The target, an HPt domain-containing protein from Nitrosopumilus: MSDEFIKIATEEINEEIQAISTILKSCKDNDDVYQNSKDLQSHTHKIKGLAPMMGQEGLGAICSTLDAILKQINDGKKVEGIFDILFEALPHMENSMSQSNYDMNGISDKITNFSSNLK

The starting design, a 65-residue minibinder: MFKLNEDITLDEFLDDFFEYYEMEDPEGFRRLFYKFYNAGISELEVKEYVVMFGYQAFLSPDYNQ

Structure prediction before any mutation:
């Protein structure tokens, strides 16, 4: 990937994370997430596509899982714990872009377990 | 998998890409890919990034069944 691609993609991913942050700070509970799920999913979808191209595999993986959950919410599914898991994921997503070799394994395991326990 | 096509315009290529994956917000993604083009990345390179993005966003290991 060119240096210019890396620069622009990094700026875009940070903008998408900031957009998620702004939405989640306006939310109080799962119902607020349901009302914003299309916008949230649009942001996770872009990160899912871009992060692996930047070598940000952990960020890509958690956004892939979150994106899939948000798609189900877009279709009318109620997901207990979704606000809490999104709010917990947010600082890890921010840190993954600002810190070299940031360890995503802990939050990735939590999100994977959360996803596998959905009915 | 959506494939490179050098013979059409970037706009036509992006329209084909959005149709192939049945994307719900094509304008948002068009703006993203034009950020690369407007920064001076060649049309061919932008098309290559579109192909790679499509693979990662829609055909990642979690979606390859």
């Amino acid at each position: 990937m060119s240096d210019e691609f890396i620069k622009i993609a990094t700026e875009e991913i940070n903008e998408e994370i900031q957009a998620i942050s702004t939405i989640l700070k306006s939310c109080k509970d799962n119902d607020d997430v349901y009302q914003n799920s299309k916008d949230l999913q649009s942001h996770t979808h872009k990160i899912k596509g871009l992060a692996p191209m930047m070598g940000q595999e952990g960020l890509g993986a958690i956004c892939s899982t979150l994106d899939a959950i948000l798609k189900q919410i877009n279709d009318g599914k109620k997901v207990e714990g979704i606000f809490d898991i999104l709010f917990e994921a947010l600082p890890h997503m921010e840190n993954s872009m600002s810190q070299s070799n940031y360890d995503m394994n802990g939050i990735s395991d939590k999100i994977t377990n959360f996803s596998s326990n959905l009915k | 998998m959506f494939k490179l096509n050098e013979d059409i315009t970037l706009d036509e290529f992006l329209d084909d890409f959005f149709e192939y994956y049945e994307m719900e917000d094509p304008e948002g993604f068009r703006r993203l890919f034009y950020k690369f083009y407007n920064a001076g990345i060649s049309e061919l390179e932008v098309k290559e990034y579109v192909v790679m993005f499509g693979y990662q966003a829609f055909l990642s290991p979690d979606y390859n069944q």

The site was mostly helical. On one side, the target's Met1, Phe5, Ile8 and Ala9 formed a nonpolar patch bordered by the acidic Glu4, Glu12 and Glu15. On the other, His45, Lys46 and Lys48 led into Gly49, Leu50, Pro52 and Met53. The binder covered this surface with its second and third helices and the loop between them, while its tail reached the target's Ser64.

All structures and effects on binding here were computed, not measured, and reflect a structure prediction model's assessment of the interface. Each mutant was made from and compared with the baseline, the best design up to that point.

## Mutant 1: F36W

In the binder's second helix, Phe36 rested against the target's Phe5, Ile8 and Ala9. Predicted binding was unchanged with tryptophan, and the starting design remained the baseline. The larger ring kept Phe5 and Ile8 but traded Ala9 for the target's Leu50, which the binder's Leu32 no longer reached. Either aromatic ring seemed able to cover this patch.

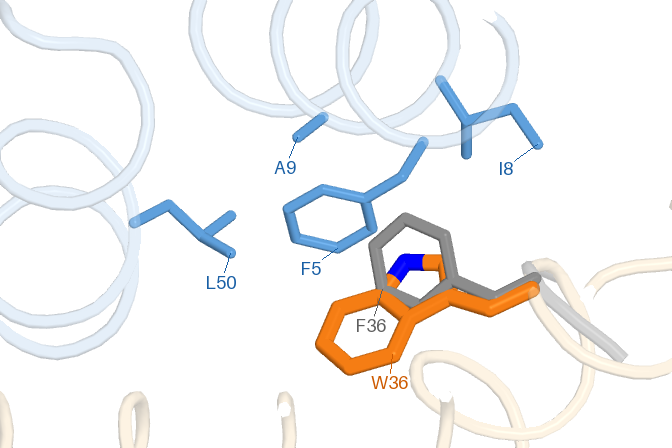
F36W beside target Phe5, Ile8, Ala9 and Leu50, with the old side chain in gray, the new one in orange and target residues in blue. The close-ups each come from a single predicted structure, whose polar contacts are dashed; only those that persist from model to model count as bonds in the text.

## Mutant 2: L32Y

One turn earlier in the binder, Leu32 touched the target's Glu12 and Leu50. Tyrosine was predicted to be harmful and was not kept. It lay against the target's Glu12 and Lys46 and left Leu50, as did the binder's Phe53. Some contacts formed elsewhere, but the longer, more polar side chain probably fitted less well around Leu50.

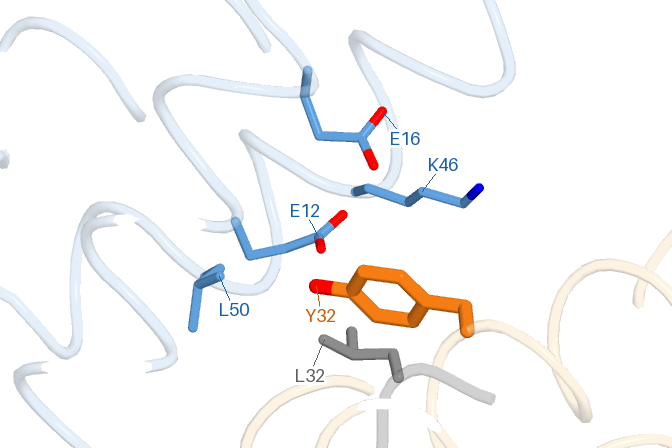
L32Y with target Glu12, Glu16, Lys46 and Leu50.

## Mutant 3: Q56Y

Gln56, in the binder's third helix, lay over the target's Gly49 and Pro52. The modelled interface improved with tyrosine, and Q56Y entered the baseline. The ring retained those contacts and extended to the target's Met53. Glycine, proline and methionine offer little to a polar amide, so a broad aromatic face was probably a better match.

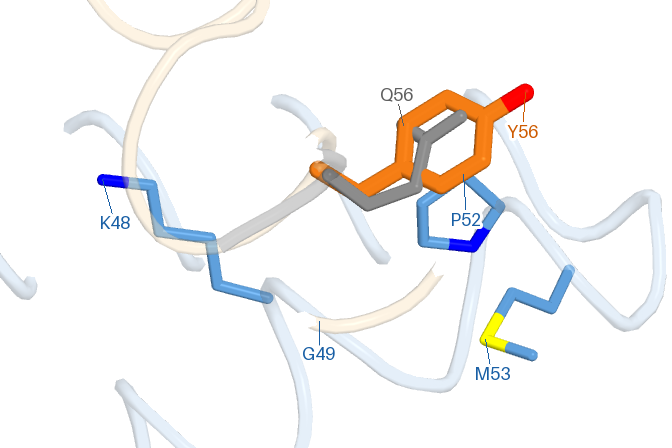
Q56Y with target Lys48, Gly49, Pro52 and Met53.

## Mutant 4: F58Y

The binder's Phe58, also in the third helix, leaned on the target's His45. Adding a hydroxyl gave a predicted gain, and F58Y was carried forward. Tyr58 still lay against His45 and now formed a hydrogen bond with it. The likely benefit was a polar interaction added at no cost to the ring contact.

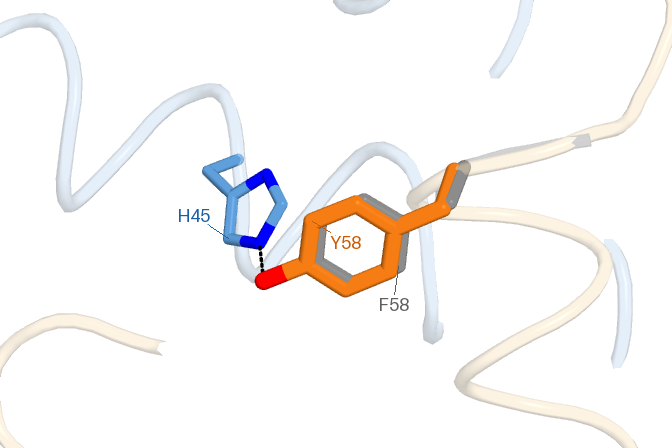
F58Y beside target His45.

## Mutant 5: F53V

From the third helix, the binder's Phe53 covered the target's Lys46, Gly49 and Leu50. The valine mutant was less likely to bind, by the model, and was set aside. Val53 touched the target's Gly49 and Met53 but missed Lys46 and Leu50. A short, branched side chain probably could not fill the space that a glycine leaves on a helix surface.

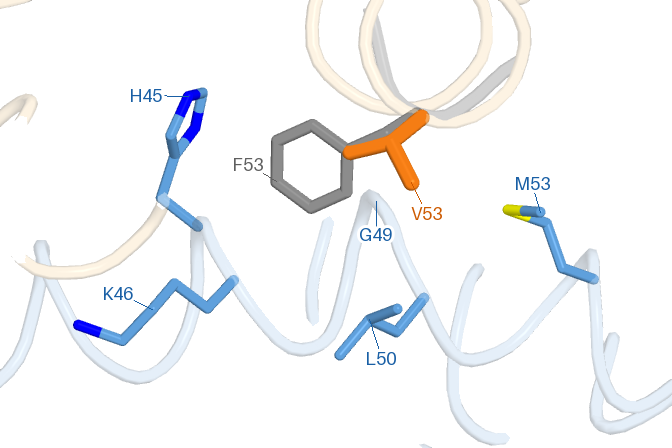
F53V with target His45, Lys46, Gly49, Leu50 and Met53.

## Mutant 6: D62G

Asp62, in the binder's tail, sat against the target's Ser64. Glycine was predicted to be harmless, though it offered no advantage and was not adopted. Only a faint contact with Ser64 remained, suggesting that the aspartate side chain had contributed little.

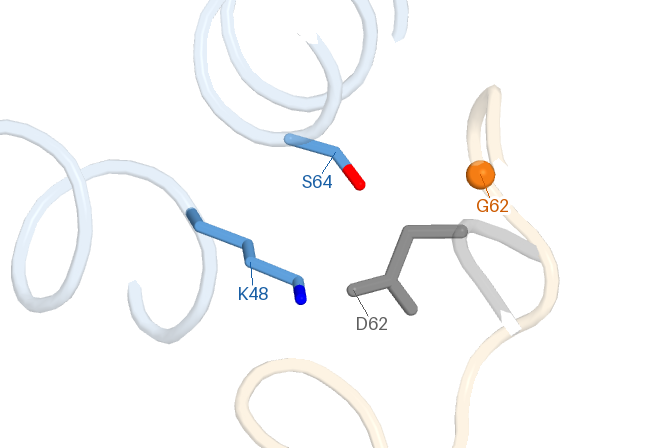
D62G near target Lys48 and Ser64.

## Mutant 7: Q65T

The binder's last residue, Gln65, had no lasting contact with the target. Threonine left predicted binding about the same, and the baseline stood. The new residue only grazed the target's own Thr65, as might be expected of a chain end at the margin of the site.

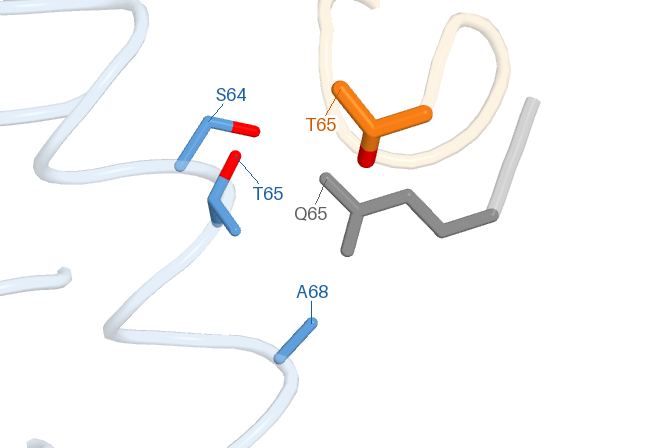
Q65T near target Ser64, Thr65 and Ala68.

## Mutant 8: F29I

In the second helix, the binder's Phe29 lay along the target's Lys46. Isoleucine brought a large predicted loss and was rejected. Ile29 found no stable partner, and the binder shifted on the target. Its Lys35 left the target's Ile8, and its Tyr49 lost a hydrogen bond to the target's Ser2 backbone. A flat ring against the lysine's hydrocarbon chain may have helped set the whole binder's position.

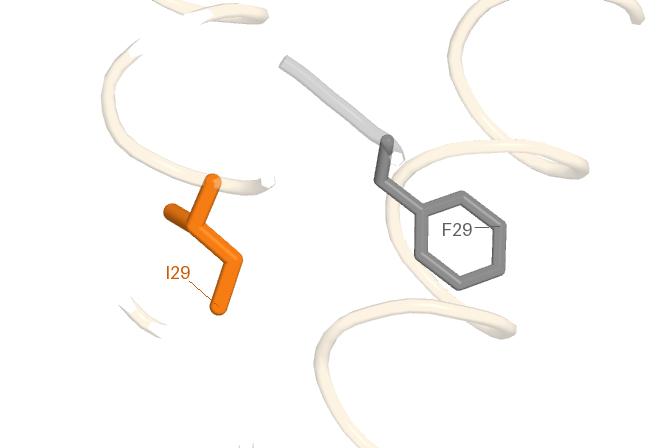
F29I, with the old binder laid onto the new pose and no target residue near enough to draw.

## Mutant 9: A57E

Ala57, in the binder's third helix, used its backbone to hydrogen-bond with the target's Lys48. Predicted binding was reduced with glutamate, so alanine stayed. Glu57 kept that bond and added others to the target's His45 and Gly49 backbone, but it came close to the target's negatively charged Asp67. The binder's Phe53 and Tyr56 also lost touch with Lys46 and Gly49, respectively. Repulsion and disturbed packing plausibly outweighed the new bonds.

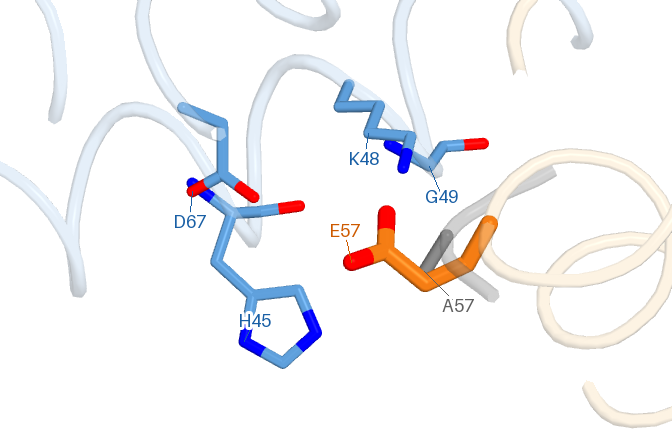
A57E with target His45, Lys48, Gly49 and Asp67.

## Mutant 10: F29Y

The binder's Phe29, still resting on the target's Lys46, was changed to tyrosine. The modelled interface improved greatly, and F29Y joined Q56Y and F58Y in the baseline. Tyr29 preserved the lysine contact and hydrogen-bonded to the target's His45. In the tail, the binder's Tyr63 gained a backbone hydrogen bond to the target's Lys48 and a contact with Pro52. Taken with F29I, this suggested that the ring provided the fit and the hydroxyl a further anchor.

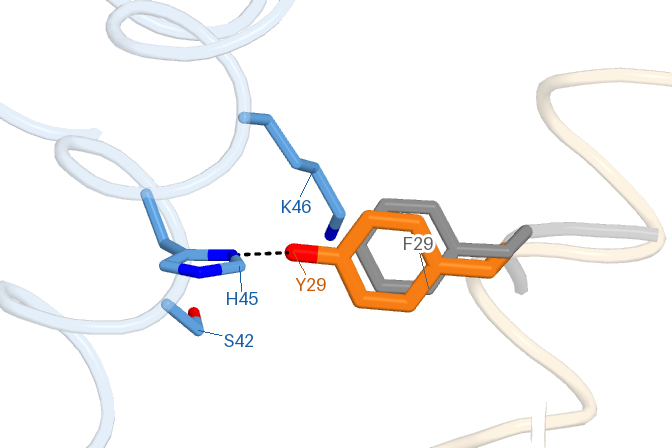
F29Y with target Ser42, His45 and Lys46.

## Mutant 11: K35R

Lys35, in the binder's second helix, formed salt bridges with the target's Glu12 and Glu15. The arginine mutant was about as likely to bind, by the model, and lysine was retained. Arg35 kept those bridges, added one to the target's Glu11 and touched Ile8, while the binder's Arg31 paired with the target's Glu12 and Glu16. Either positive residue apparently sufficed, perhaps because further salt bridges on an exposed surface add little.

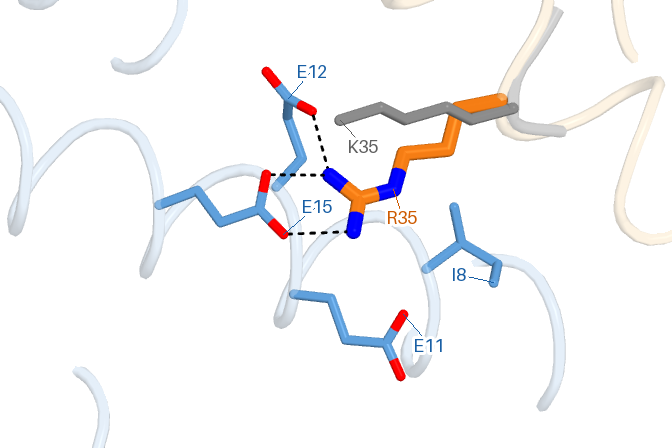
K35R with target Ile8, Glu11, Glu12 and Glu15.

## Mutant 12: F53Q

Glutamine replaced the binder's Phe53, whose ring spanned the target's Lys46, Gly49 and Leu50. Predicted binding was sharply reduced, and the mutation was dropped. Gln53 touched Gly49 and hydrogen-bonded to the Leu50 backbone, but the binder's Tyr58 and Tyr63 lost their bonds to the target's His45 and Lys48. A polar contact seemed a poor substitute for the ring's nonpolar bulk.

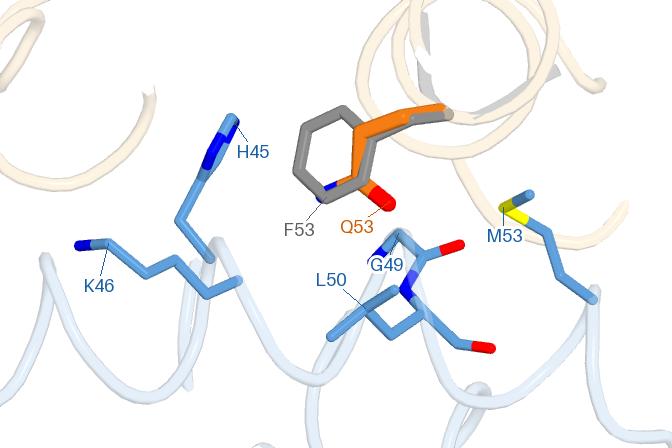
F53Q with target His45, Lys46, Gly49, Leu50 and Met53.

## Mutant 13: E27P

Glu27 sat early in the binder's second helix, without a regular partner on the target. Proline was predicted to be harmless, and the baseline did not change. Pro27 likewise stayed clear of the target. Proline often disrupts helices but is usually tolerated in their first turn, which may explain the result.

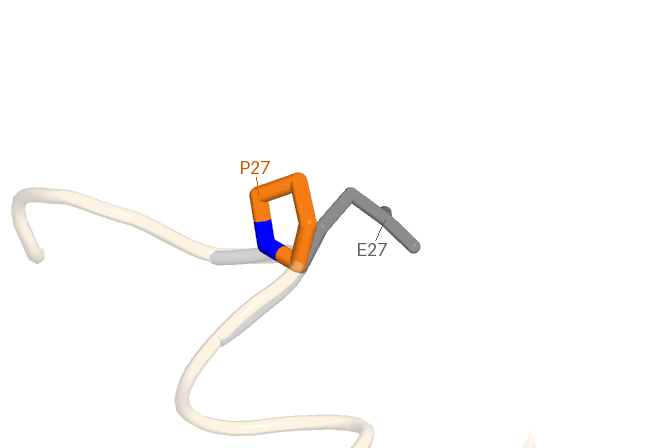
E27P, with no target residue close enough to show.

## Mutant 14: I41A

In the loop after the second helix, the binder's Ile41 contacted the target's Glu4 and Phe5. Alanine produced neither a predicted gain nor a loss and was not taken forward. Those contacts disappeared, while the binder's Leu32 picked up the target's Lys46. The loop contact was probably dispensable, or its loss was offset.

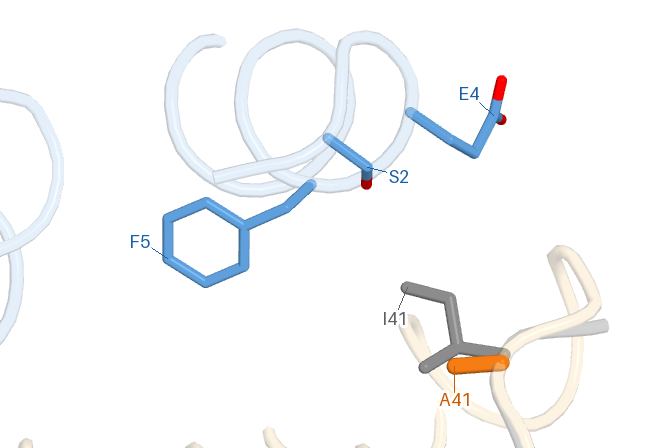
I41A near target Ser2, Glu4 and Phe5.

## Mutant 15: Y58D

The binder's Tyr58 met the target's His45 through both packing and a hydrogen bond. With aspartate the modelled interface deteriorated severely, so tyrosine stayed. Asp58 lost His45 and merely brushed the target's Lys48. The tail's contacts also changed, with the binder's Tyr63 releasing the target's Lys48, Pro52 and Gly60. Aspartate was probably too short to do the work of either aromatic residue at this position.

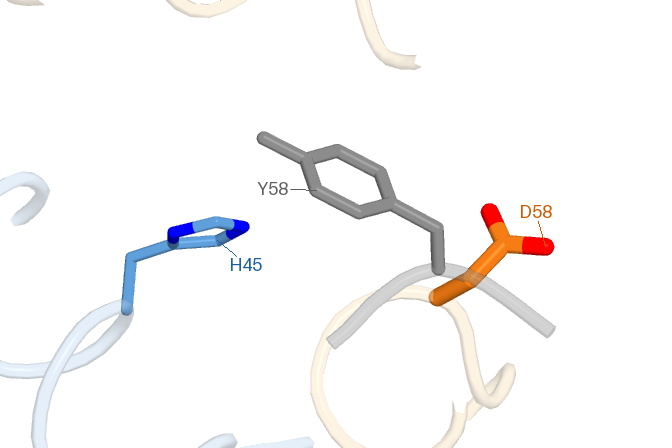
Y58D beside target His45.

## Mutant 16: K35F

Phenylalanine took the place of the binder's Lys35, the salt-bridge partner of the target's Glu12 and Glu15. The result was a large predicted loss, and the baseline was kept. Phe35 settled against the target's Ile8 but could not pair with the glutamates. Since arginine had been tolerated, positive charge appeared to be the important property here.

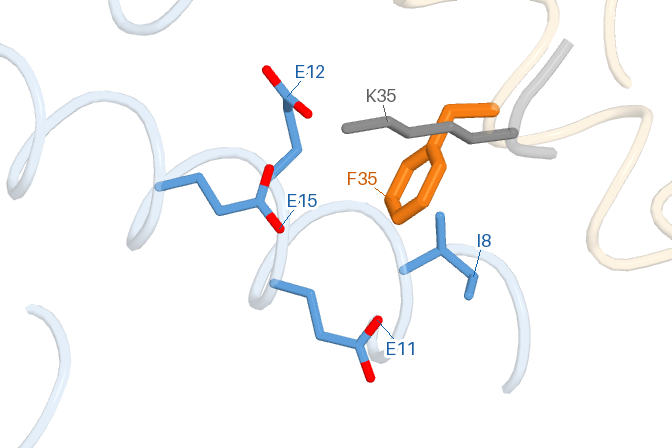
K35F with target Ile8, Glu11, Glu12 and Glu15.

## Mutant 17: F36D

The binder's Phe36, seated on the target's Phe5, Ile8 and Ala9, became aspartate. This mutant was far less likely to bind, by the model, and was discarded. Of those partners Asp36 kept only Phe5, and its charge lay near the target's Glu12, which lost its salt bridge to the binder's Lys35. Unlike tryptophan, aspartate probably both uncovered the nonpolar patch and repelled its acidic border.

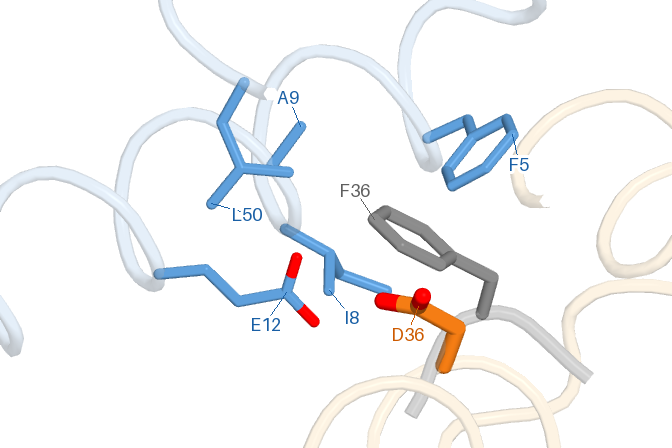
F36D with target Phe5, Ile8, Ala9, Glu12 and Leu50.

## Mutant 18: A39G

Late in the second helix, the binder's Ala39 touched the target's Glu4 and Ile8. Predicted binding was essentially unchanged with glycine, and alanine remained in the baseline. Gly39 only skimmed the same residues, so the methyl group seemed to be a minor part of the interface.

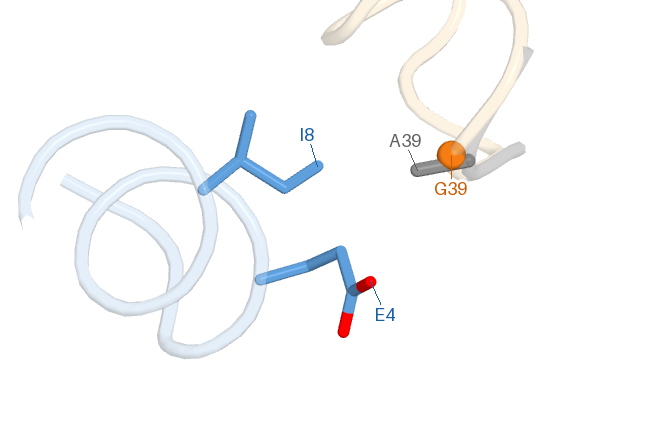
A39G near target Glu4 and Ile8.

## Mutant 19: F53A

The binder's Phe53, lying across the target's Lys46, Gly49 and Leu50, was changed to alanine. The mutation was predicted to be very harmful and was not kept. Ala53 made only glancing contact with the target's Gly49 and Met53. Valine had cost less than either alanine or glutamine, consistent with a need for both size and nonpolar character.

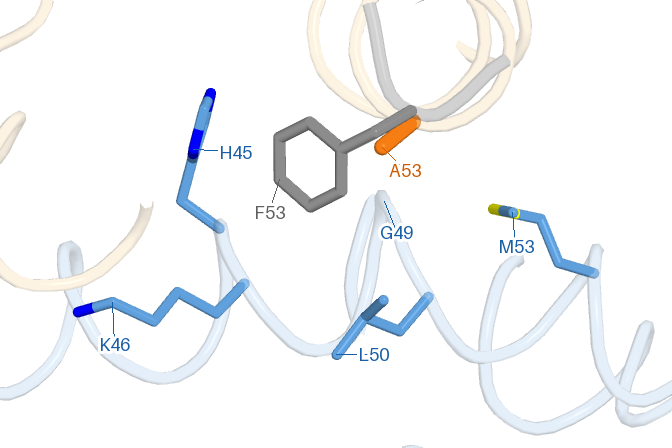
F53A with target His45, Lys46, Gly49, Leu50 and Met53.

## The final design

The best design overall carried F29Y, Q56Y and F58Y: MFKLNEDITLDEFLDDFFEYYEMEDPEGYRRLFYKFYNAGISELEVKEYVVMFGYYAYLSPDYNQ

By the model, it was far more likely to bind than the starting design, and its interface was predicted with confidence.

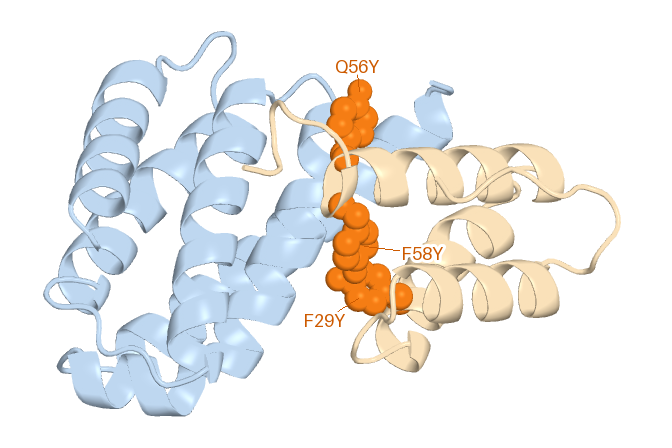
The whole final complex, with the target in pale blue, the binder in pale orange and the side chains changed by F29Y, Q56Y and F58Y as orange spheres.

## What the target wanted from a binder

The predictions favored aromatic side chains along the target's helix from His45 to Met53. Tyrosine did best at binder positions 29 and 58, where the rings met Lys46 and His45, respectively, and each residue hydrogen-bonded to His45. Position 53 preferred phenylalanine over Gly49 and Leu50, and position 56 preferred tyrosine over Pro52 and Met53.

Against the target's N-terminal helix, the model favored an aromatic residue at binder position 36 for the patch around Phe5 and Ile8, and lysine or arginine at 35 for Glu12 and Glu15. Leucine suited position 32 better than tyrosine, and alanine suited 57 better than glutamate. Binder positions 27, 39, 41, 62 and 65 each tolerated the one substitution tried. The binder's Tyr49, Met52, Tyr63 and Asn64 also contacted the target but were never varied, so their importance remained untested.

The predictions argued against replacing the rings at 29, 36, 53 or 58 with smaller nonaromatic residues, removing the positive charge at 35, or placing an acidic side chain near the target's Glu12 or Asp67. At the aromatic positions, they favored a new hydrogen bond only when the ring contact was preserved along with it.